# Mutating a nanobody against a HesA/MoeB/ThiF family protein

The starting design was a 114-residue nanobody that lay side-on against its target, a HesA/MoeB/ThiF family protein from Nitrospirota, using framework residues as well as all three CDRs. Every structure and binding effect described here was computed, and none was measured.

Target sequence: MMLQGFTMEHQQKLKASTALIAGVGGLGGTAALYLAMAGIGKMVFIHSGDLTLSNMNRQILMKHGWIGKSRVIQAKKTITEINPDVDVEIIDERFTEQNVGRFLDGTDIVLSARPNFHERRLLNRACVDNKVPMVEAAMNGMEGYLFNIVPGMTPCLNCVFPDDNPEWEELGFAVLGAVSGTLGCMMSIEAIKLLTGYGKPLRSEMLVFNTMNMDFRKLKTLKDAQCKVCGR

Starting nanobody: QVQLVETGGGLVQPGGSLRLSCTASGFTFSEYRVTWYRQAPGKQRELVAVIRPKGGATNYTDSVRGRFTISRDNTKNMVYLQMNSLKPEDTAVYYCNVDTIDSWGQGTQVTVSS

The predicted pose of the binder on its target:
Amino acid sequence: MMLQGFTMEHQQKLKASTALIAGVGGLGGTAALYLAMAGIGKMVFIHSGDLTLSNMNRQILMKHGWIGKSRVIQAKKTITEINPDVDVEIIDERFTEQNVGRFLDGTDIVLSARPNFHERRLLNRACVDNKVPMVEAAMNGMEGYLFNIVPGMTPCLNCVFPDDNPEWEELGFAVLGAVSGTLGCMMSIEAIKLLTGYGKPLRSEMLVFNTMNMDFRKLKTLKDAQCKVCGR
Amino acid sequence: QVQLVETGGGLVQPGGSLRLSCTASGFTFSEYRVTWYRQAPGKQRELVAVIRPKGGATNYTDSVRGRFTISRDNTKNMVYLQMNSLKPEDTAVYYCNVDTIDSWGQGTQVTVSS
Repeated sequence: MMLQGFTMEHQQKLKASTALIAGVGGLGGTAALYLAMAGIGKMVFIHSGDLTLSNMNRQILMKHGWIGKSRVIQAKKTITEINPDVDVEIIDERFTEQNVGRFLDGTDIVLSARPNFHERRLLNRACVDNKVPMVEAAMNGMEGYLFNIVPGMTPCLNCVFPDDNPEWEELGFAVLGAVSGTLGCMMSIEAIKLLTGYGKPLRSEMLVFNTMNMDFRKLKTLKDAQCKVCGR
Repeated sequence: QVQLVETGGGLVQPGGSLRLSCTASGFTFSEYRVTWYRQAPGKQRELVAVIRPKGGATNYTDSVRGRFTISRDNTKNMVYLQMNSLKPEDTAVYYCNVDTIDSWGQGTQVTVSS
């Protein structure tokens, strides 16, 4: 499909790109769907464990008949049916200090969609250290945020959310699936812009929103020169 | 104002070698993914090679794999394309590009005489 200003060169960059989808739930699954439809070359799905009934309210890549079976296997099957040209690799693991760096080899962008800040902070450090952009998004109820971490250019996750705030470590909660779907779509848009140079991605800005009243605002983010992760 | 500058092109015989260089003014691109493209006469611009930041993984289009090597020197803010075993079909204007920049430099002409 011809989008105004989206050139063959943009499409080739997207086709040459690998996105690591850190969690194929409501956020990451929706983002993966639209990246696949846009013609991304490769995705790596990293999500541990089996599908449960409680996942069905938001995990758009999953089918009811797969309950009790591997999430990443079902996610790959769904994506392959939609676009067989996308290379999908699956990893049924959680992120640890020991494995996160290895998963970034050959990765052009990370979509940060884990339900906890521990894994998100591991991803942030690995992305900063390996110079891989990361799209960071999270929600709680009807509210959410979205921003990009571009190493060497923007504040990182630790600049925006310091380690010592316990409220940010509790992202696993009841959600309306449409909110996660909205945010996942926006994550895919940011990823495409970052991978191709099409449009203007969020840089040192965070989109904050509340869908209860449809209030969407951009806030400036500030780099902490003494940040333990991206400082110096 | 970011400007990409490609150099190192020239006329070479089949089987010969050239080394192309890419740098940017006003921009330190050592932190970003860099892509080489080429455009042959009468054809669309095509991706040739990709190098990721931090000594990172590379990718090549099939027609150049094994013959071309993309590399970078972050201390000099430079990216290179070493082209070996050149063939007439490699004749093109070669461009470098950074993912977050939606503009093109002048390119550098490579001509492989048959």

Numbering runs sequentially along each chain and follows no antibody scheme.

The nanobody's framework residues Tyr37, Arg45 and Leu47 rested on a target helix bearing Glu9, Gln12 and Lys13. From CDR3, Asp99 formed a salt bridge with that lysine. The binder's Arg33 and Arg52 both paired with target Asp108, while its Glu31 paired with target Lys131.

Each mutant was compared with the parent sequence, meaning the best design up to that point.

## Arg33 to Ile and Asp102 to Ile

This pair of mutations was expected to weaken binding sharply. In CDR1, Arg33 had formed a salt bridge with target Asp108 and hydrogen bonds to target Ser17 and the Leu195 backbone. In CDR3, Asp102 had hydrogen-bonded to target His10. An isoleucine side chain can do none of this, and the mutant could not be placed reliably on the target. Either loss may have been responsible.

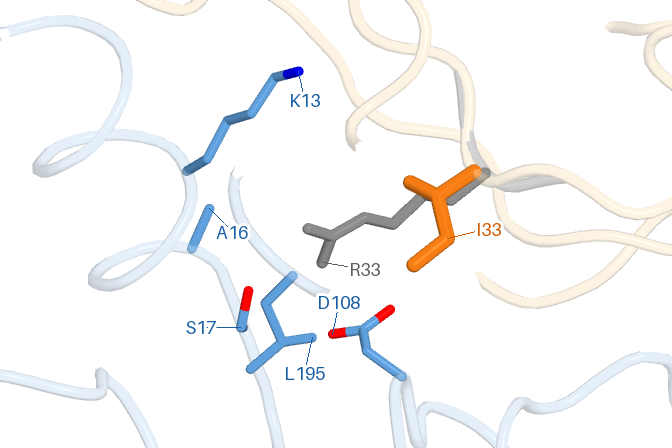
Arg33 to Ile, overlaid on the parent's pose near target Ser17, Asp108 and Leu195, with the old side chain gray, the new one orange and target residues blue. Throughout, dashed lines are the polar contacts of just the one model drawn; the text goes by what most predictions agree on, which may be fewer bonds.

## Arg33 to Ala

Under Arg33 to Ala, the interface was predicted to become much weaker. No dependable binding mode emerged, and this time a single mutation accounted for it. Alanine removed the arginine's charge, reach and hydrogen bonding together, which suggested that this polar part of the target needed a side chain able to engage it.

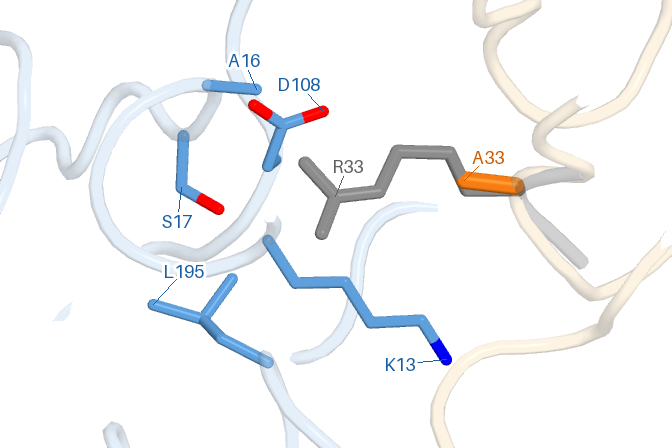
Arg33 to Ala, set on the parent's pose beside target Lys13, Ser17, Asp108 and Leu195.

## Glu31 to Asn, Ala57 to Thr and Asp99 to Ala

Carrying these three mutations, the binder was modelled as binding better than the parent sequence. Asn31 replaced the salt bridge to target Lys131 with a hydrogen bond. Thr57, in CDR2, only grazed target Gly106, as the alanine had. Ala99 gave up the salt bridge to target Lys13 and the contacts with Leu195 and Gly197, and leaned on target Thr196 instead.

Target Lys13 now packed against and hydrogen-bonded to the binder's Thr35, although it also sat near the like charge of binder Arg33. That rearrangement may have helped, but no mutation could be credited individually. All three were carried forward.

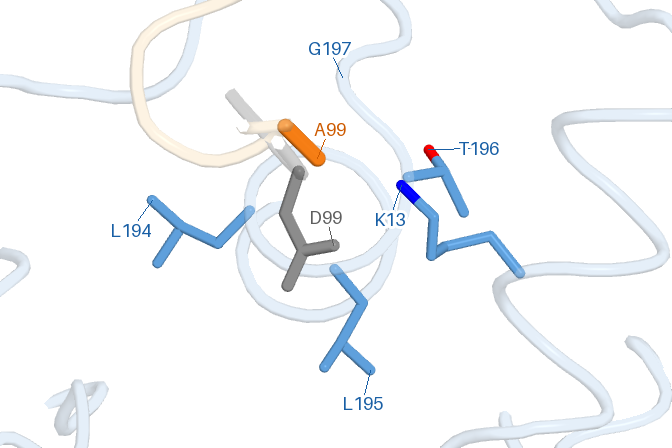
Asp99 to Ala, with target Lys13, Leu195, Thr196 and Gly197.

## Thr35 to Ile and Pro53 to Tyr

These two mutations were expected to cost a great deal of affinity. Isoleucine lacks the hydroxyl that Thr35 had offered to target Lys13. Pro53 had rested against target Lys131, and tyrosine would bring both bulk and a less constrained backbone to CDR2. With no trustworthy complex to inspect, both explanations remained plausible.

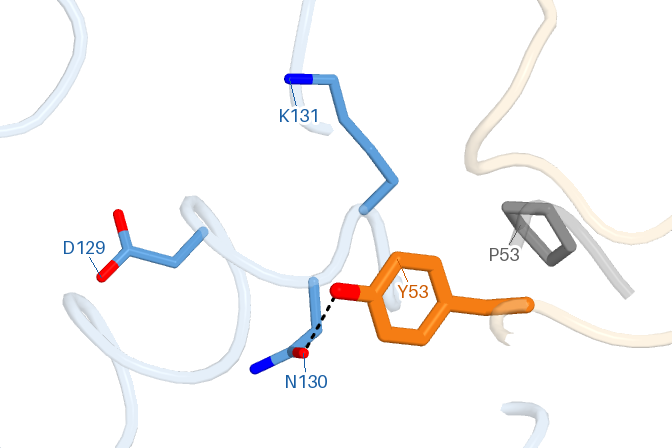
Pro53 to Tyr, next to target Asp129, Asn130 and Lys131.

## Asn31 to Ser and Thr57 to Gln

With these mutations, the computed interface became far weaker, and the nanobody found no convincing position. Serine may have been too short to keep the hydrogen bond from Asn31 to target Lys131. Thr57 had made only marginal contact with target Gly106, though a longer glutamine could have needed more room there. The two effects could not be separated.

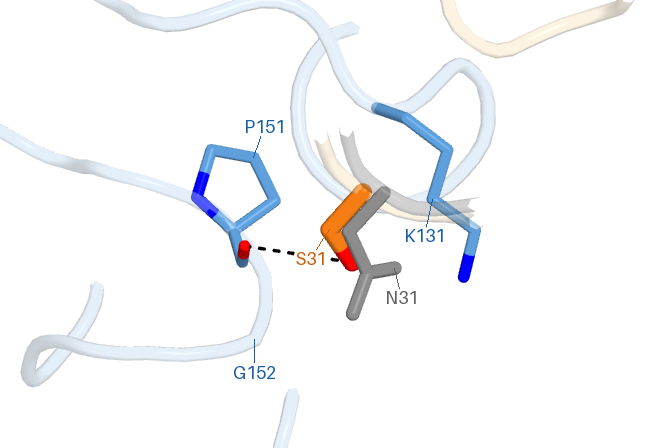
Asn31 to Ser, near target Lys131, Pro151 and Gly152.

## Arg52 to Ser and Ala99 to Leu

This mutant was predicted to be severely impaired in binding relative to the parent sequence. From CDR2, Arg52 had reached a target loop, pairing with Asp108 and hydrogen-bonding to the Gly106 backbone. Serine has neither the length nor the charge for that job. Leucine might also have crowded target Thr196, where Ala99 had fitted, but the model was too uncertain to tell.

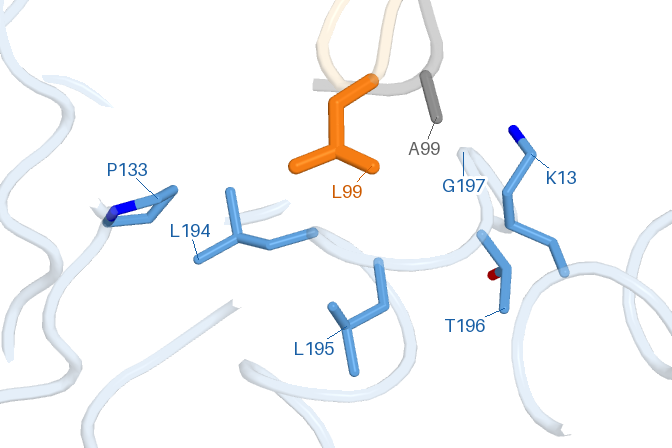
Ala99 to Leu, superimposed on the parent's pose among target Lys13, Leu195, Thr196 and Gly197.

## Tyr32 to Phe and Arg33 to Glu

Together, these CDR1 mutations were expected to improve binding. Arg33 had lain between opposite target charges, attracted to Asp108 and repelled by Lys13. Glu33 reversed the arrangement, forming a salt bridge with Lys13 while sitting near the like charge of Asp108. The binder's Arg52 still paired with that aspartate, which may have made the exchange affordable.

Phe32 left target Met153 and only brushed Val150, Pro151 and Gly152. Target Lys13 lost its hydrogen bonds to binder Thr35 and Asn97 and its contact with Tyr37, but settled against binder Val50. The binder's Asn31 also gained contact with target Gly152, and its Thr100 with target Leu194.

The new salt bridge was an appealing explanation, though neither mutation was tested alone. Both joined the parent sequence.

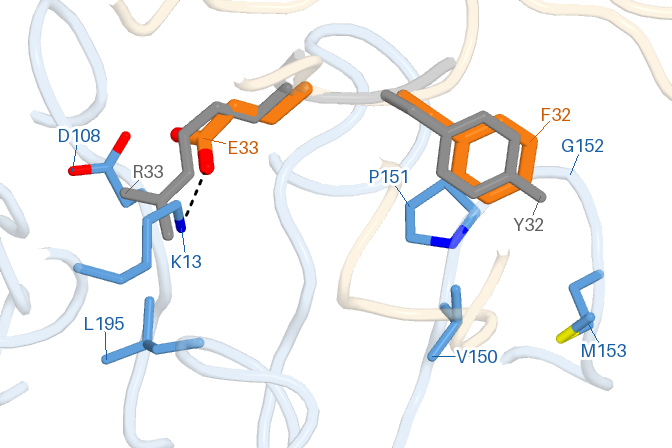
Arg33 to Glu and Tyr32 to Phe, with target Lys13, Asp108 and the stretch from Val150 to Met153.

## Arg52 to Ser and Ile101 to Val

Under this pair, the modelled interface became much weaker, with no well-defined docking. Serine again removed the arginine's links to target Gly106 and Asp108, while valine shortened a CDR3 side chain that had lain against target Met153. The mutation shared by both Ser52 mutants was the natural suspect, although each carried a second change.

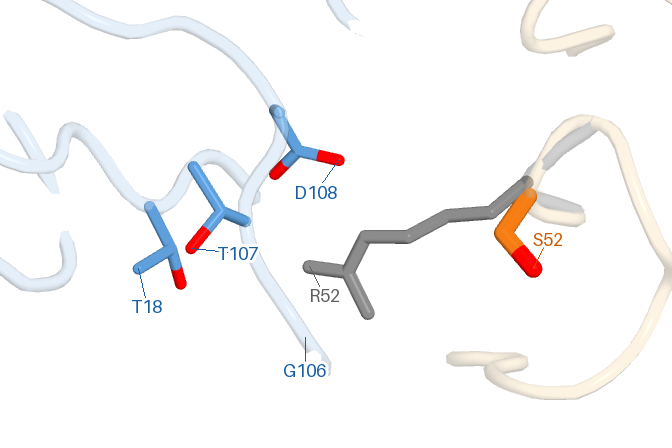
Arg52 to Ser, placed on the parent's pose by target Gly106, Thr107 and Asp108.

## Phe32 to Leu

Carrying Leu32, the binder was predicted to bind far less well than the parent sequence, and its placement became uncertain. The light contacts of Phe32 with target Val150, Pro151 and Gly152 did not explain so large an effect. Since tyrosine and phenylalanine had both been accommodated, an aromatic ring may have helped to shape CDR1.

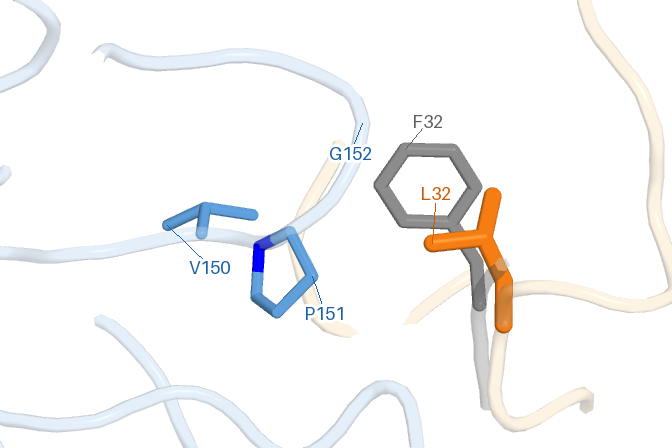
Phe32 to Leu, alongside target Val150, Pro151 and Gly152.

## Arg52 to His

Arg52 to His was expected to weaken binding greatly, and no reliable complex was obtained. Histidine is shorter than arginine and mostly uncharged at neutral pH, so it probably could not span target Asp108 and the Gly106 backbone. This single mutation isolated the importance of Arg52, consistent with both serine mutants.

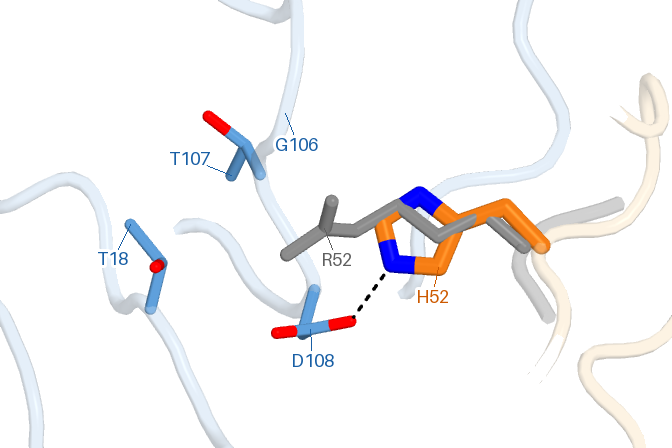
Arg52 to His, facing target Gly106, Thr107 and Asp108.

## Glu33 to Lys and Asn59 to Arg

With these mutations, the interface was computed to become much weaker. Lys33 formed a salt bridge with target Asp108 but gave up the one with Lys13, which also lost its packing against binder Leu47 and Val50. In CDR2, Arg59 kept the asparagine's hydrogen bond to the backbone of target Ala16 and added packing there.

The binder's Tyr37 regained contacts with target Glu9 and Lys13, and its Phe32 met target Met153, yet these gains did not compensate. Pairing with Lys13 seemed more valuable than giving Asp108 another partner, although Arg59 may have shared the blame.

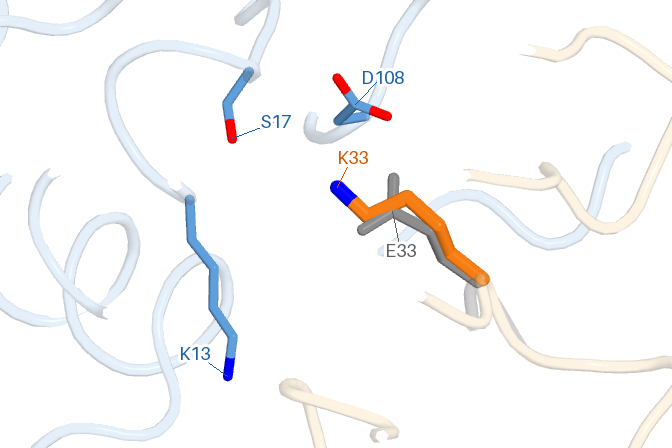
Glu33 to Lys, with target Lys13, Ser17 and Asp108.

## Asp102 to Tyr

Relative to the parent sequence, this mutant was strongly impaired in predicted binding and had no settled orientation on the target. Asp102 had been only at the fringe of target Gly197 and Arg203, so direct contacts explained little. Its negative charge may have suited the nearby arginine, or CDR3 may have needed a small polar residue. Either reading would also fit the earlier isoleucine mutant.

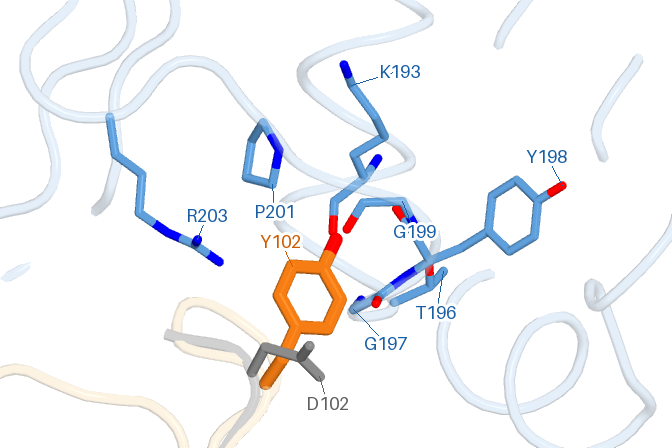
Asp102 to Tyr, mapped onto the parent's pose near target Thr196, Gly197 and Arg203.

## Asn31 to Trp

Asn31 to Trp was expected to reduce affinity heavily, leaving no credible bound arrangement. The asparagine had hydrogen-bonded to target Lys131 and nestled against both it and Gly152. A bulky indole probably could not fit there or accept that hydrogen bond, whereas both glutamate and asparagine had engaged the lysine.

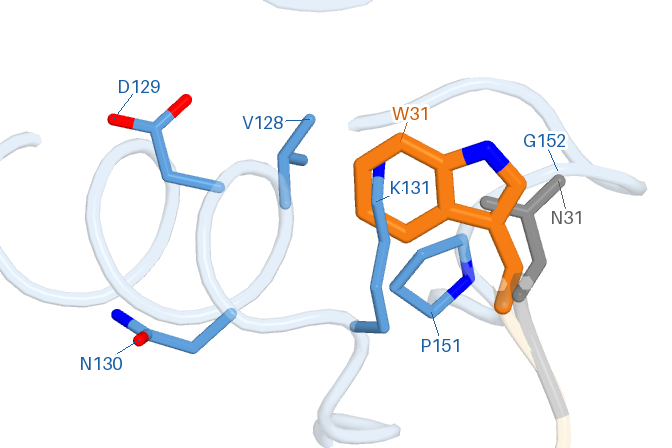
Asn31 to Trp, overlaid on the parent's pose around target Asn130, Lys131 and Gly152.

## Phe29 to Leu

Under Phe29 to Leu, the interface was predicted to become stronger. Neither side chain at this CDR1 position made persistent contact with the target, and the only gain was packing between binder Arg52 and target Asp108. Position 29 usually points into the nanobody, so a shift in loop packing was possible, but the contacts did not establish a cause. The mutation was kept.

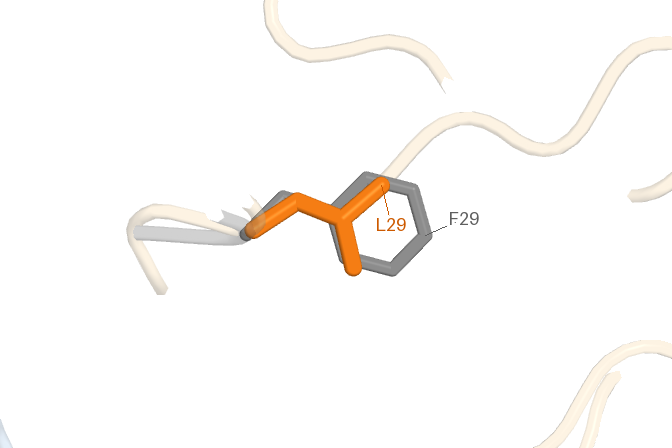
Phe29 to Leu, with no target residue near enough to be drawn.

## The resulting nanobody

The best design overall combined Phe29 to Leu, Glu31 to Asn, Tyr32 to Phe, Arg33 to Glu, Ala57 to Thr and Asp99 to Ala. It was predicted to bind far better than the starting design, with moderate confidence in the modelled interface.

Final sequence: QVQLVETGGGLVQPGGSLRLSCTASGFTLSNFEVTWYRQAPGKQRELVAVIRPKGGTTNYTDSVRGRFTISRDNTKNMVYLQMNSLKPEDTAVYYCNVATIDSWGQGTQVTVSS

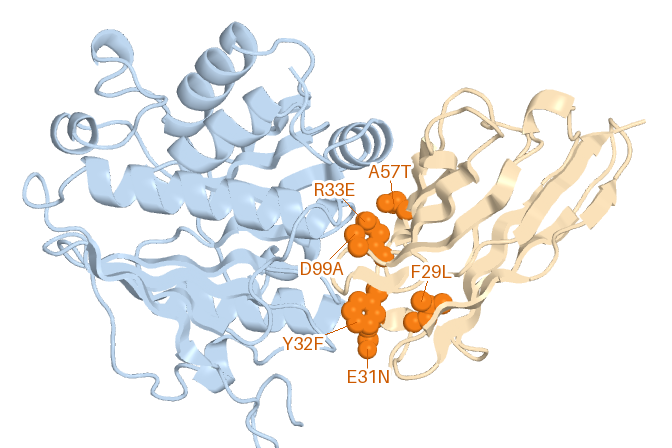
The whole final complex, with the target pale blue, the binder pale orange and side chains that differ from the start shown as orange spheres.

## What this target wants from a binder

The predictions favored a distinct partner for each of the target's key charges: Glu33 for Lys13, Arg52 for Asp108 and the neighboring Gly106 backbone, and Arg45 for Glu9. Of these, Arg52 had the most direct support from mutation. Around the target helix, the binder's Thr35, Tyr37, Leu47 and Val50 supplied packing, while its Thr100 and Ile101 covered target Leu194 and Met153.

Elsewhere on the binder, the models preferred a medium-sized polar residue at 31 beside target Lys131, an aromatic at 32, leucine over phenylalanine at 29, and aspartate at 102. Alanine at 99 was favored only as part of a combination.

They argued against shortening Arg52, leaving position 33 nonpolar, replacing the ring at 32 with leucine, or putting large aromatics at 31 or 102. Even residues with little target contact mattered, so a peripheral position was not necessarily a free one.